The target was a bacterial DUF2087 domain-containing protein. Its binding site spanned helices and loops, with an aromatic patch bordered by mostly basic side chains.

Target sequence: MTAENQLVEESDTRFIKGYFREGPNGPLAFFPTKEKKRLAILRRLINRFDPQRTYTEKEVNEILAETFPDYAILRRNLVEYGFLDRYADGSCYWVKC

Starting minibinder, 92 residues: DEAAFQRLLDLLAILYRAAFELRTIQEGIAAGRRPNSPAARRRARELRRLIRRTIRAIRRLYRRYPDDPDFAFVRDDFDGRVAELRRLLAQQ

The predicted pose of the binder on its target:
Amino acid sequence: MTAENQLVEESDTRFIKGYFREGPNGPLAFFPTKEKKRLAILRRLINRFDPQRTYTEKEVNEILAETFPDYAILRRNLVEYGFLDRYADGSCYWVKC
Amino acid sequence: DEAAFQRLLDLLAILYRAAFELRTIQEGIAAGRRPNSPAARRRARELRRLIRRTIRAIRRLYRRYPDDPDFAFVRDDFDGRVAELRRLLAQQ
């Protein structure tokens, strides 16, 4: 296993310990600044959405607010990095495949 | 040191939440979504004091544990938050 692969494994352990202190389905302690860490958080957060339905923006905000008070940054990043998709007017969101 | 790391994480969470609340107050006033009331100004002052104290406490922990790999793992979150806060604290 390369040093980079080892850091990814250690990052996952430290990652849960640091950002999801109550477990991976619990609240987020803070939203990191580096893209690699943001993506790791978003990959976990997308699992809180049902890929078989659509959501209003209010429903998306309510799900994310249970996780983190700054829910708008999470929603923007989920769309920006391609985990959620939406119409341009924000009327409907869905899990992007 | 696990206890020290847990304290660092507590302080980082406090710092994030304080910065978020301060930004929400300042942006809400600037956008006209809330009044620039005496209560809002008092809360903003309280948040600035909390932020400064929290940054000092985090810096003390990093000085005490300069080689801890768990501390190193979250250093970028601290540095990034401080950079953001310089902008917020410069706004008056």
């Amino acid at each position: 296993m390369t040093a980079e692969n080892q850091l990814v494994e250690e990052s996952d352990t430290r990652f849960i310990k640091g950002y999801f202190r109550e477990g991976p389905n619990g609240p987020l302690a803070f939203f990191p600044t580096k893209e690699k860490k943001r993506l790791a958080i978003l990959r976990r957060l997308i699992n809180r959405f049902d890929p078989q339905r659509t959501y209003t923006e209010k429903e998306v905000n309510e799900i994310l607010a249970e996780t983190f008070p700054d829910y708008a940054i999470l929603r923007r990043n989920l769309v920006e990095y391609g985990f959620l998709d939406r119409y341009a007017d924000g009327s409907c969101y869905w899990v992007k495949c | 040191d696990e206890a020290a790391f847990q304290r660092l994480l507590d302080l980082l969470a406090i710092l994030y939440r304080a910065a978020f609340e301060l930004r929400t107050i300042q942006e809400g006033i600037a956008a006209g979504r809330r009044p620039n009331s005496p209560a809002a100004r008092r809360r903003a002052r309280e948040l600035r004091r909390l932020i400064r104290r929290t940054i000092r406490a985090i810096r003390r922990l990093y000085r005490r544990y300069p080689d801890d790999p768990d501390f190193a793992f979250v250093r970028d979150d601290f540095d990034g938050r401080v950079a953001e806060l310089r902008r917020l604290l410069a706004q008056q």

Binder helix 1 ran from target K17 and R21 across F30 and F31 to the loop holding F68, P69 and D70. Binder helix 3 faced target R14, F15, Y19 and K37. All structures and binding changes described here were computed, not observed in experiments. Each design mutated the parent sequence, meaning the best one so far, and mutations were carried forward only where stated.

## Design 1: positions 9 and 13

The mutations were L to Y at position 9 and A to V at position 13, both in helix 1. L9 had packed against target G18, R21 and F30, while A13 grazed target A29 and F30. The pair was predicted to impair binding. Y9 lay against target R21 and A29, V13 made no stable contact, and binder D10 lost its salt bridge to target R21. Tyrosine may have been too bulky for the leucine's place.

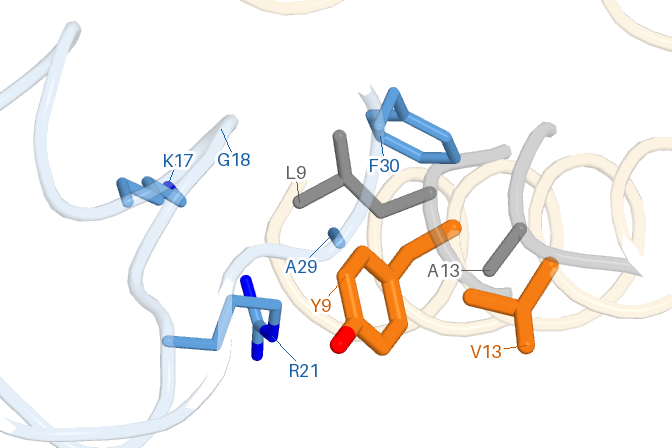
L to Y at position 9 and A to V at position 13 near target G18, R21, A29 and F30, with old side chains gray, new ones orange and target residues blue. The close-ups each come from a single predicted structure, whose polar contacts are dashed; a bond that most other predictions lack is treated as absent in the text.

## Design 2: positions 2 and 73

E to Q at position 2 accompanied F to Y at position 73. E2 had formed a salt bridge with target K17, and F73, in helix 3, had nestled among target R14, F15, Y19 and K37. Binding was predicted to be impaired. Q2 only brushed target K17, and Y73 no longer reached target Y19. The lost charge pair, the altered packing or both could have been responsible.

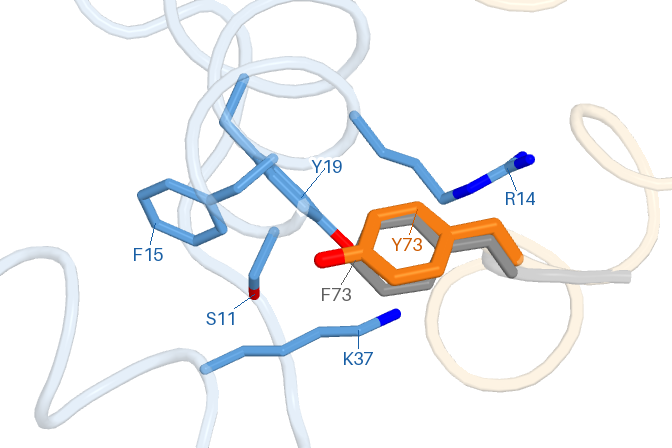
F to Y at position 73, with target R14, F15, Y19 and K37.

## Design 3: positions 2 and 73

The same salt bridge and aromatic contacts were tested by E to L at position 2 and F to I at position 73. This was also predicted to impair binding. L2 left the interface, and binder F5 and D70 lost target K17. I73 kept a backbone hydrogen bond to target K37 but packed only against target R14 and F15, suggesting that isoleucine covered less surface than the ring.

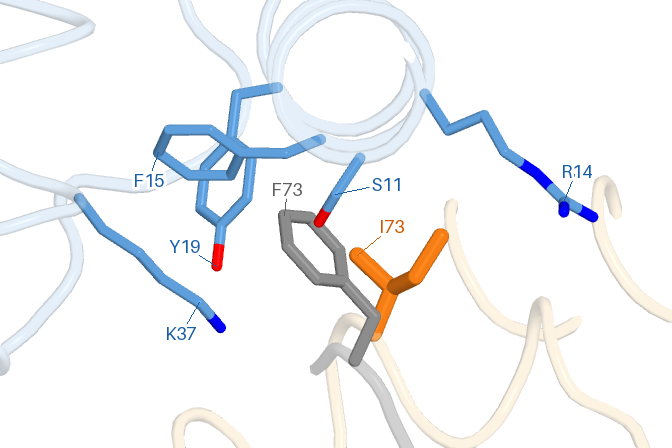
F to I at position 73, with target R14, F15, Y19 and K37.

## Design 4: positions 20 and 76

This design combined F to I at position 20 with D to W at position 76. F20 had rested on target P69 and D70, while D76 touched target K34 and formed a salt bridge with target K37. The mutations were predicted to impair binding severely. The binder could not be placed reliably, so no new contacts could be read. Replacing an acid beside two lysines with a bulky ring plausibly contributed.

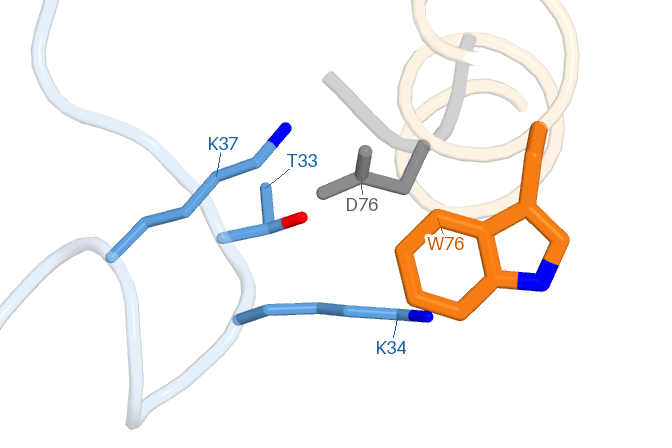
D to W at position 76, overlaid on the parent's pose, with target T33, K34 and K37.

## Design 5: positions 16 and 74

Y to F at position 16 came with V to A at position 74. Y16 had contacted target F30, F31 and F68 and hydrogen-bonded to target D70, whereas V74 only skimmed target Y19 and K37. A large impairment of binding was predicted. F16 retained only target F30, and A74 grazed target K37. The tyrosine hydroxyl may have held the ring against the aromatic patch, although its effect was not isolated.

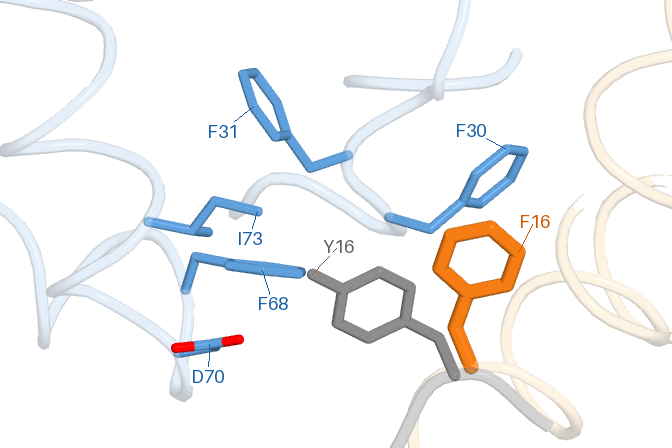
Y to F at position 16, with target F30, F31, F68 and D70.

## Design 6: positions 6 and 71

The mutations were Q to E at position 6 and F to H at position 71. Q6 had hydrogen-bonded to target R21, and F71 had no lasting target contact. Together they were predicted to improve binding, and both entered the parent sequence. E6 formed a salt bridge with target R21 and binder A13 settled against target A29, though contacts with target K17 were lost. The charge pair may have helped, as may H71, which stayed off the interface.

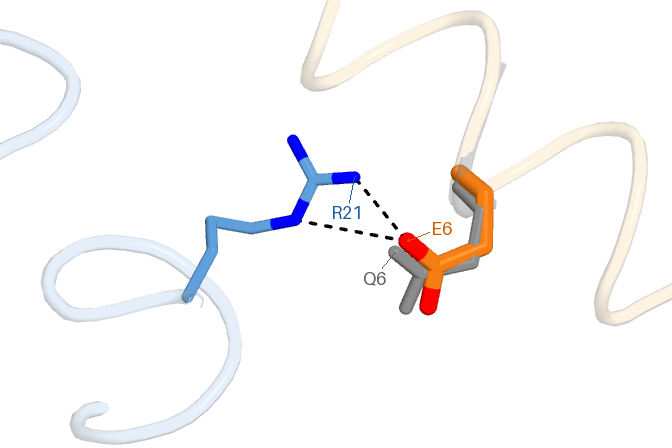
Q to E at position 6, with target R21.

## Design 7: positions 9 and 76

L to D at position 9 was paired with D to I at position 76. L9 had covered target G18, R21 and F30, and D76 had engaged target T33, K34 and K37. Binding was predicted to be greatly impaired, and no reliable bound arrangement emerged. Likely costs were placing a charge against a largely nonpolar surface and removing the salt bridge to target K37.

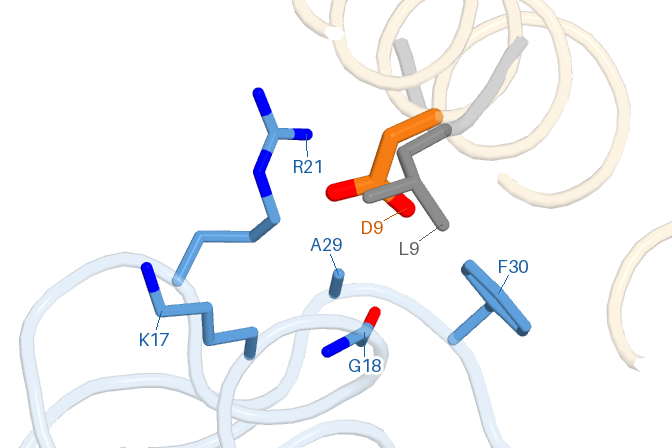
L to D at position 9, overlaid on the parent's pose, with target G18, R21 and F30.

## Design 8: positions 6 and 81

Next came E to Q at position 6 and R to A at position 81. E6 had paired with target R21, while R81, in helix 3, lightly touched target F31 and T33. The combination was predicted to impair binding sharply. Q6 merely grazed target K17 and R21, A81 made no stable contact, and binder Y16 lost target F31, F68 and D70. A long side chain at position 81 may have supported the packing of Y16.

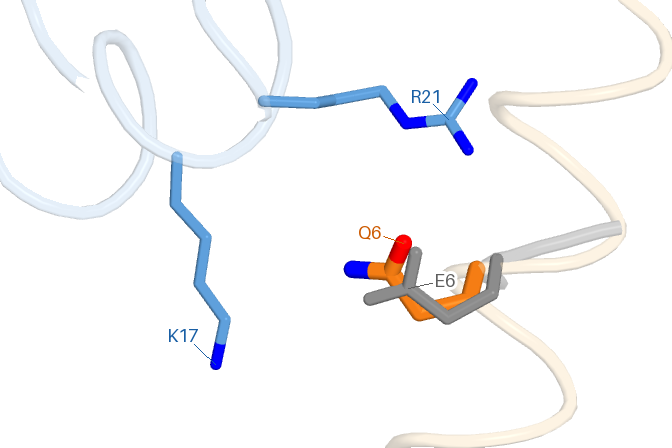
E to Q at position 6, with target K17 and R21.

## Design 9: positions 6 and 74

E to Q at position 6 recurred, now with V to Y at position 74. E6 had bridged to target R21, and V74 had scarcely reached target Y19 and K37. This design was predicted to improve binding and became the parent sequence. Q6 hydrogen-bonded to target R21 again. Y74 packed against target G18, Y19 and F30 and hydrogen-bonded to the backbone of target R14 and G18, probably filling space that valine had left empty.

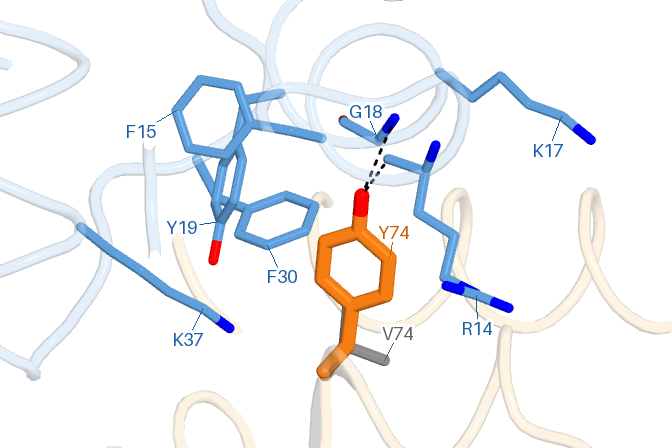
V to Y at position 74, with target R14, G18, Y19 and F30.

## Design 10: positions 9 and 73

L to Y at position 9 was combined with F to V at position 73. L9 had sat against target G18, R21 and F30, and F73 against target R14, F15 and K37. The prediction was for strongly impaired binding. Y9 gained target Y19 and A29 but lost F30, while V73 kept only its backbone hydrogen bond to target K37. Valine appeared too short to replace the ring.

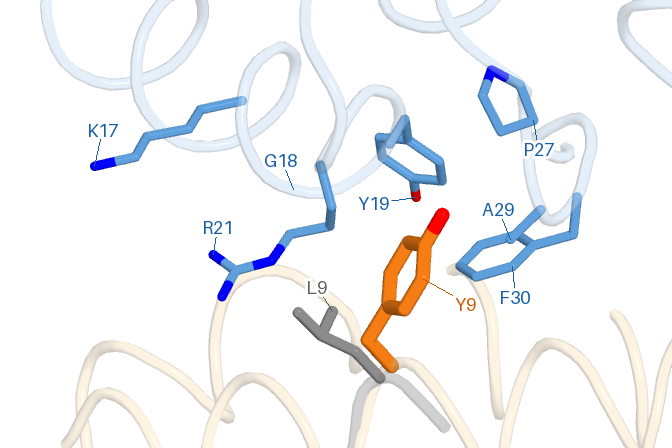
L to Y at position 9, with target G18, Y19, R21, A29 and F30.

## Design 11: positions 13 and 70

The mutations were A to L at position 13 and D to G at position 70. A13 had brushed target A29 and F30, and binder D70 had formed a salt bridge with target R14. They were predicted to impair binding substantially. L13 packed against target A29, G70 only grazed target F15, and binder L9 lost target F30. Besides removing the charge pair, glycine may have loosened helix 3.

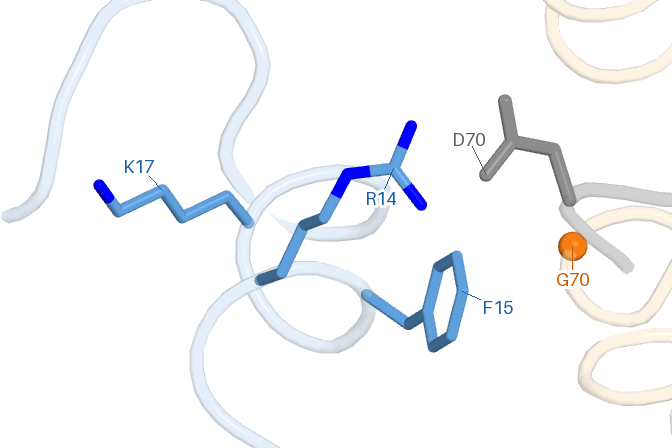
D to G at position 70, with target R14, F15 and K17.

## Design 12: positions 20 and 73

F to R at position 20 accompanied F to M at position 73. F20 had lain on target P69 and D70, and F73 on target R14, F15 and K37. Impaired binding was predicted. R20 formed a salt bridge with target D70 as binder R23 lost its own, and M73 no longer packed against target K37. The design seemingly gave up aromatic packing for no net gain in charge pairing.

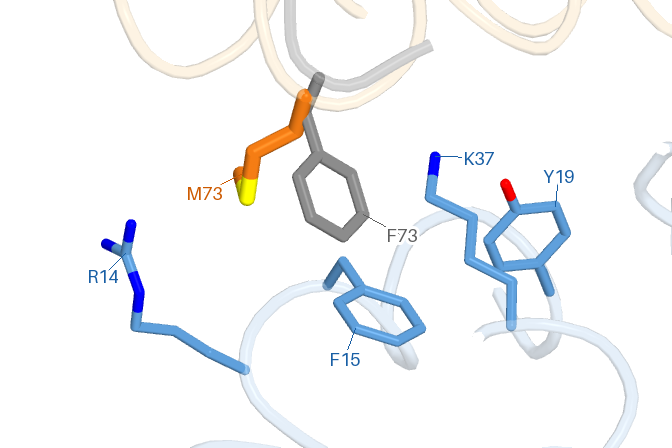
F to M at position 73, with target R14, F15 and K37.

## Design 13: positions 12 and 81

This design carried L to I at position 12 and R to A at position 81. L12 had contacted target F30, and R81 by then hydrogen-bonded to the backbone of target F31. The pair was predicted to impair binding severely. I12 still touched target F30, but A81 lost the hydrogen bond and binder Y16 lost target F31 and F68. The resemblance to design 8 pointed toward position 81, without excluding a cost from isoleucine.

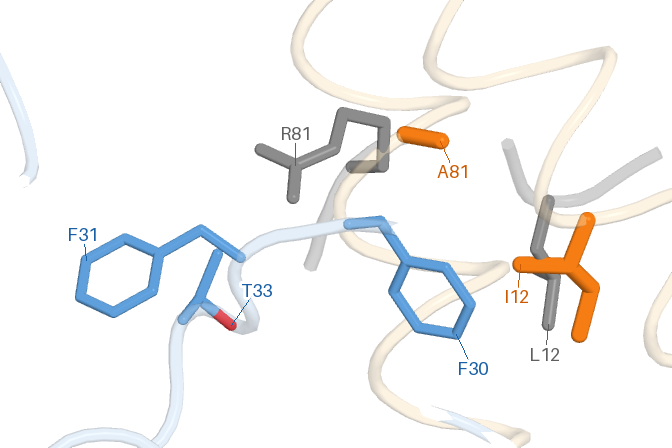
L to I at position 12 and R to A at position 81, with target F30, F31 and T33.

## Design 14: positions 16 and 23

Y to I at position 16 came with R to Q at position 23. Both old residues had bonded to target D70, and Y16 had also spanned target F30, F31 and F68. Binding was predicted to be heavily impaired. I16 touched only target F30 and Q23 had no stable partner, which probably weakened the hold of helix 1 on the target loop around D70.

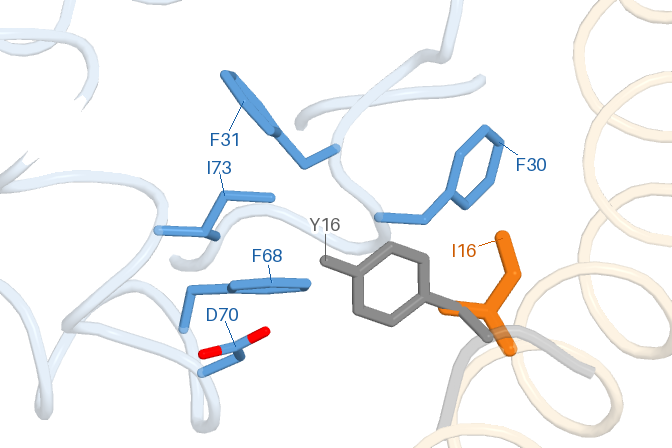
Y to I at position 16, with target F30, F31, F68 and D70.

## Design 15: positions 69 and 81

Helix 3 received P to E at position 69 and R to Y at position 81. Binder P69 had grazed target R14, and R81 had hydrogen-bonded to the backbone of target F31. The mutations were predicted to improve binding, and both joined the parent sequence. Y81 kept that hydrogen bond and added packing against target T33, a plausible source of the gain. E69 still only grazed target R14, so contacts did not reveal its contribution.

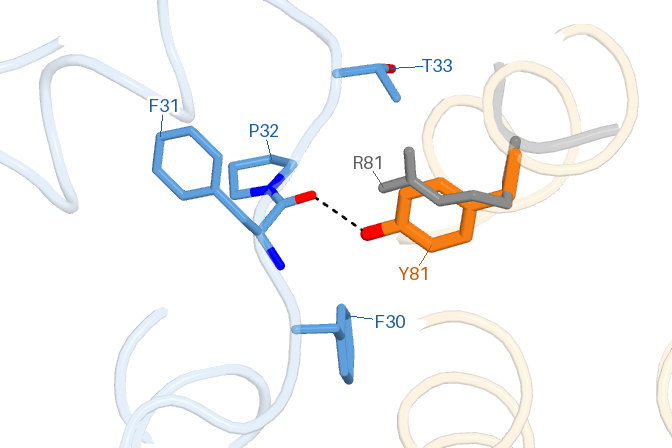
R to Y at position 81, with target F31 and T33.

## Design 16: positions 6 and 81

Q to E at position 6 was paired with Y to S at position 81. Q6 had hydrogen-bonded to target R21, and Y81 had engaged target F31 and T33. This was predicted to impair binding. E6 restored the salt bridge to target R21, but S81 made no stable contact, and binder D76 and D77 lost hydrogen bonds to target T33. Losses along this loop apparently outweighed any benefit from the salt bridge.

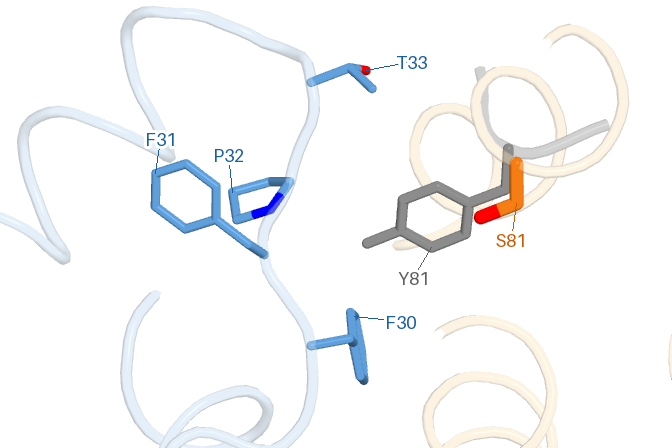
Y to S at position 81, with target F31 and T33.

## Design 17: positions 23 and 73

The mutations were R to V at position 23 and F to Y at position 73. R23 no longer had a stable target contact, while F73 packed against target F15 and K37. Binding was predicted to be essentially unchanged, and the parent sequence was retained. V23 stayed off the interface. Y73 added packing against target Y19 and a hydrogen bond to target D12, gains perhaps offset by binder F5 losing target K17.

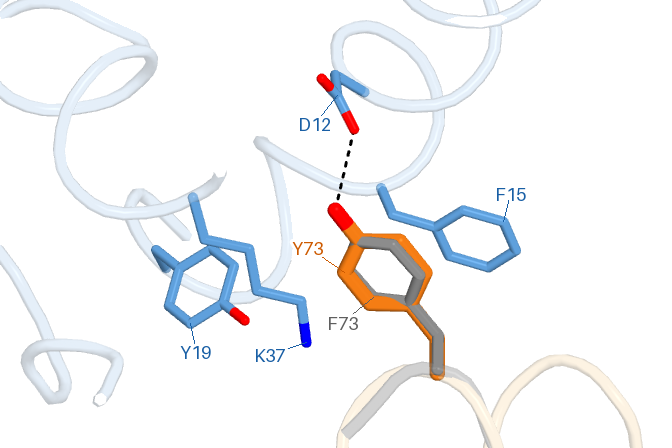
F to Y at position 73, with target D12, F15, Y19 and K37.

## Best design and target preferences

Design 15 was the best overall and was predicted to improve binding greatly over the start. It carried P to E at position 69, F to H at position 71, V to Y at position 74 and R to Y at position 81, all in helix 3. Position 6 had returned to Q.

Final sequence: DEAAFQRLLDLLAILYRAAFELRTIQEGIAAGRRPNSPAARRRARELRRLIRRTIRAIRRLYRRYPDDEDHAFYRDDFDGYVAELRRLLAQQ

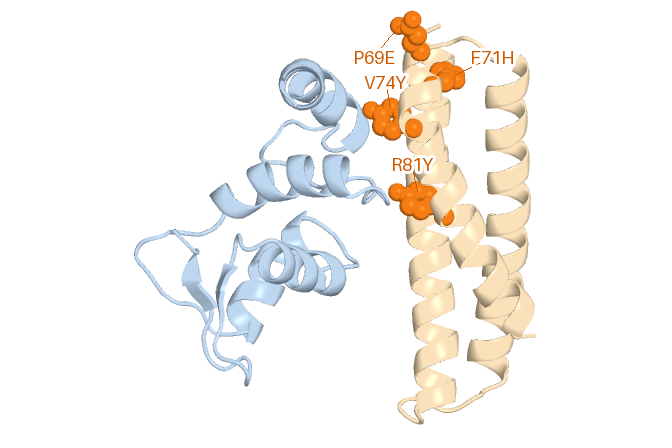
The whole final complex, with the target pale blue, the binder pale orange and side chains differing from the start as orange spheres.

Because mutations came in pairs, preferences at single positions remained inferences. In helix 1, the predictions favored leucines at positions 9 and 12 against target F30, tyrosine at 16 linking the aromatic patch to target D70, and phenylalanine at 20. In helix 3, they favored an aromatic ring at 73 and tyrosines at 74 and 81, which combined packing with hydrogen bonds to the target backbone. Acids at binder positions 2, 10, 70, 76 and 77 complemented the target's basic border, while position 6 showed no clear preference between Q and E.

The predictions argued against removing those acids, placing tyrosine or aspartate at position 9, losing the hydroxyl at 16, using nonaromatic residues at 20 or 73, and shortening the side chain at 81.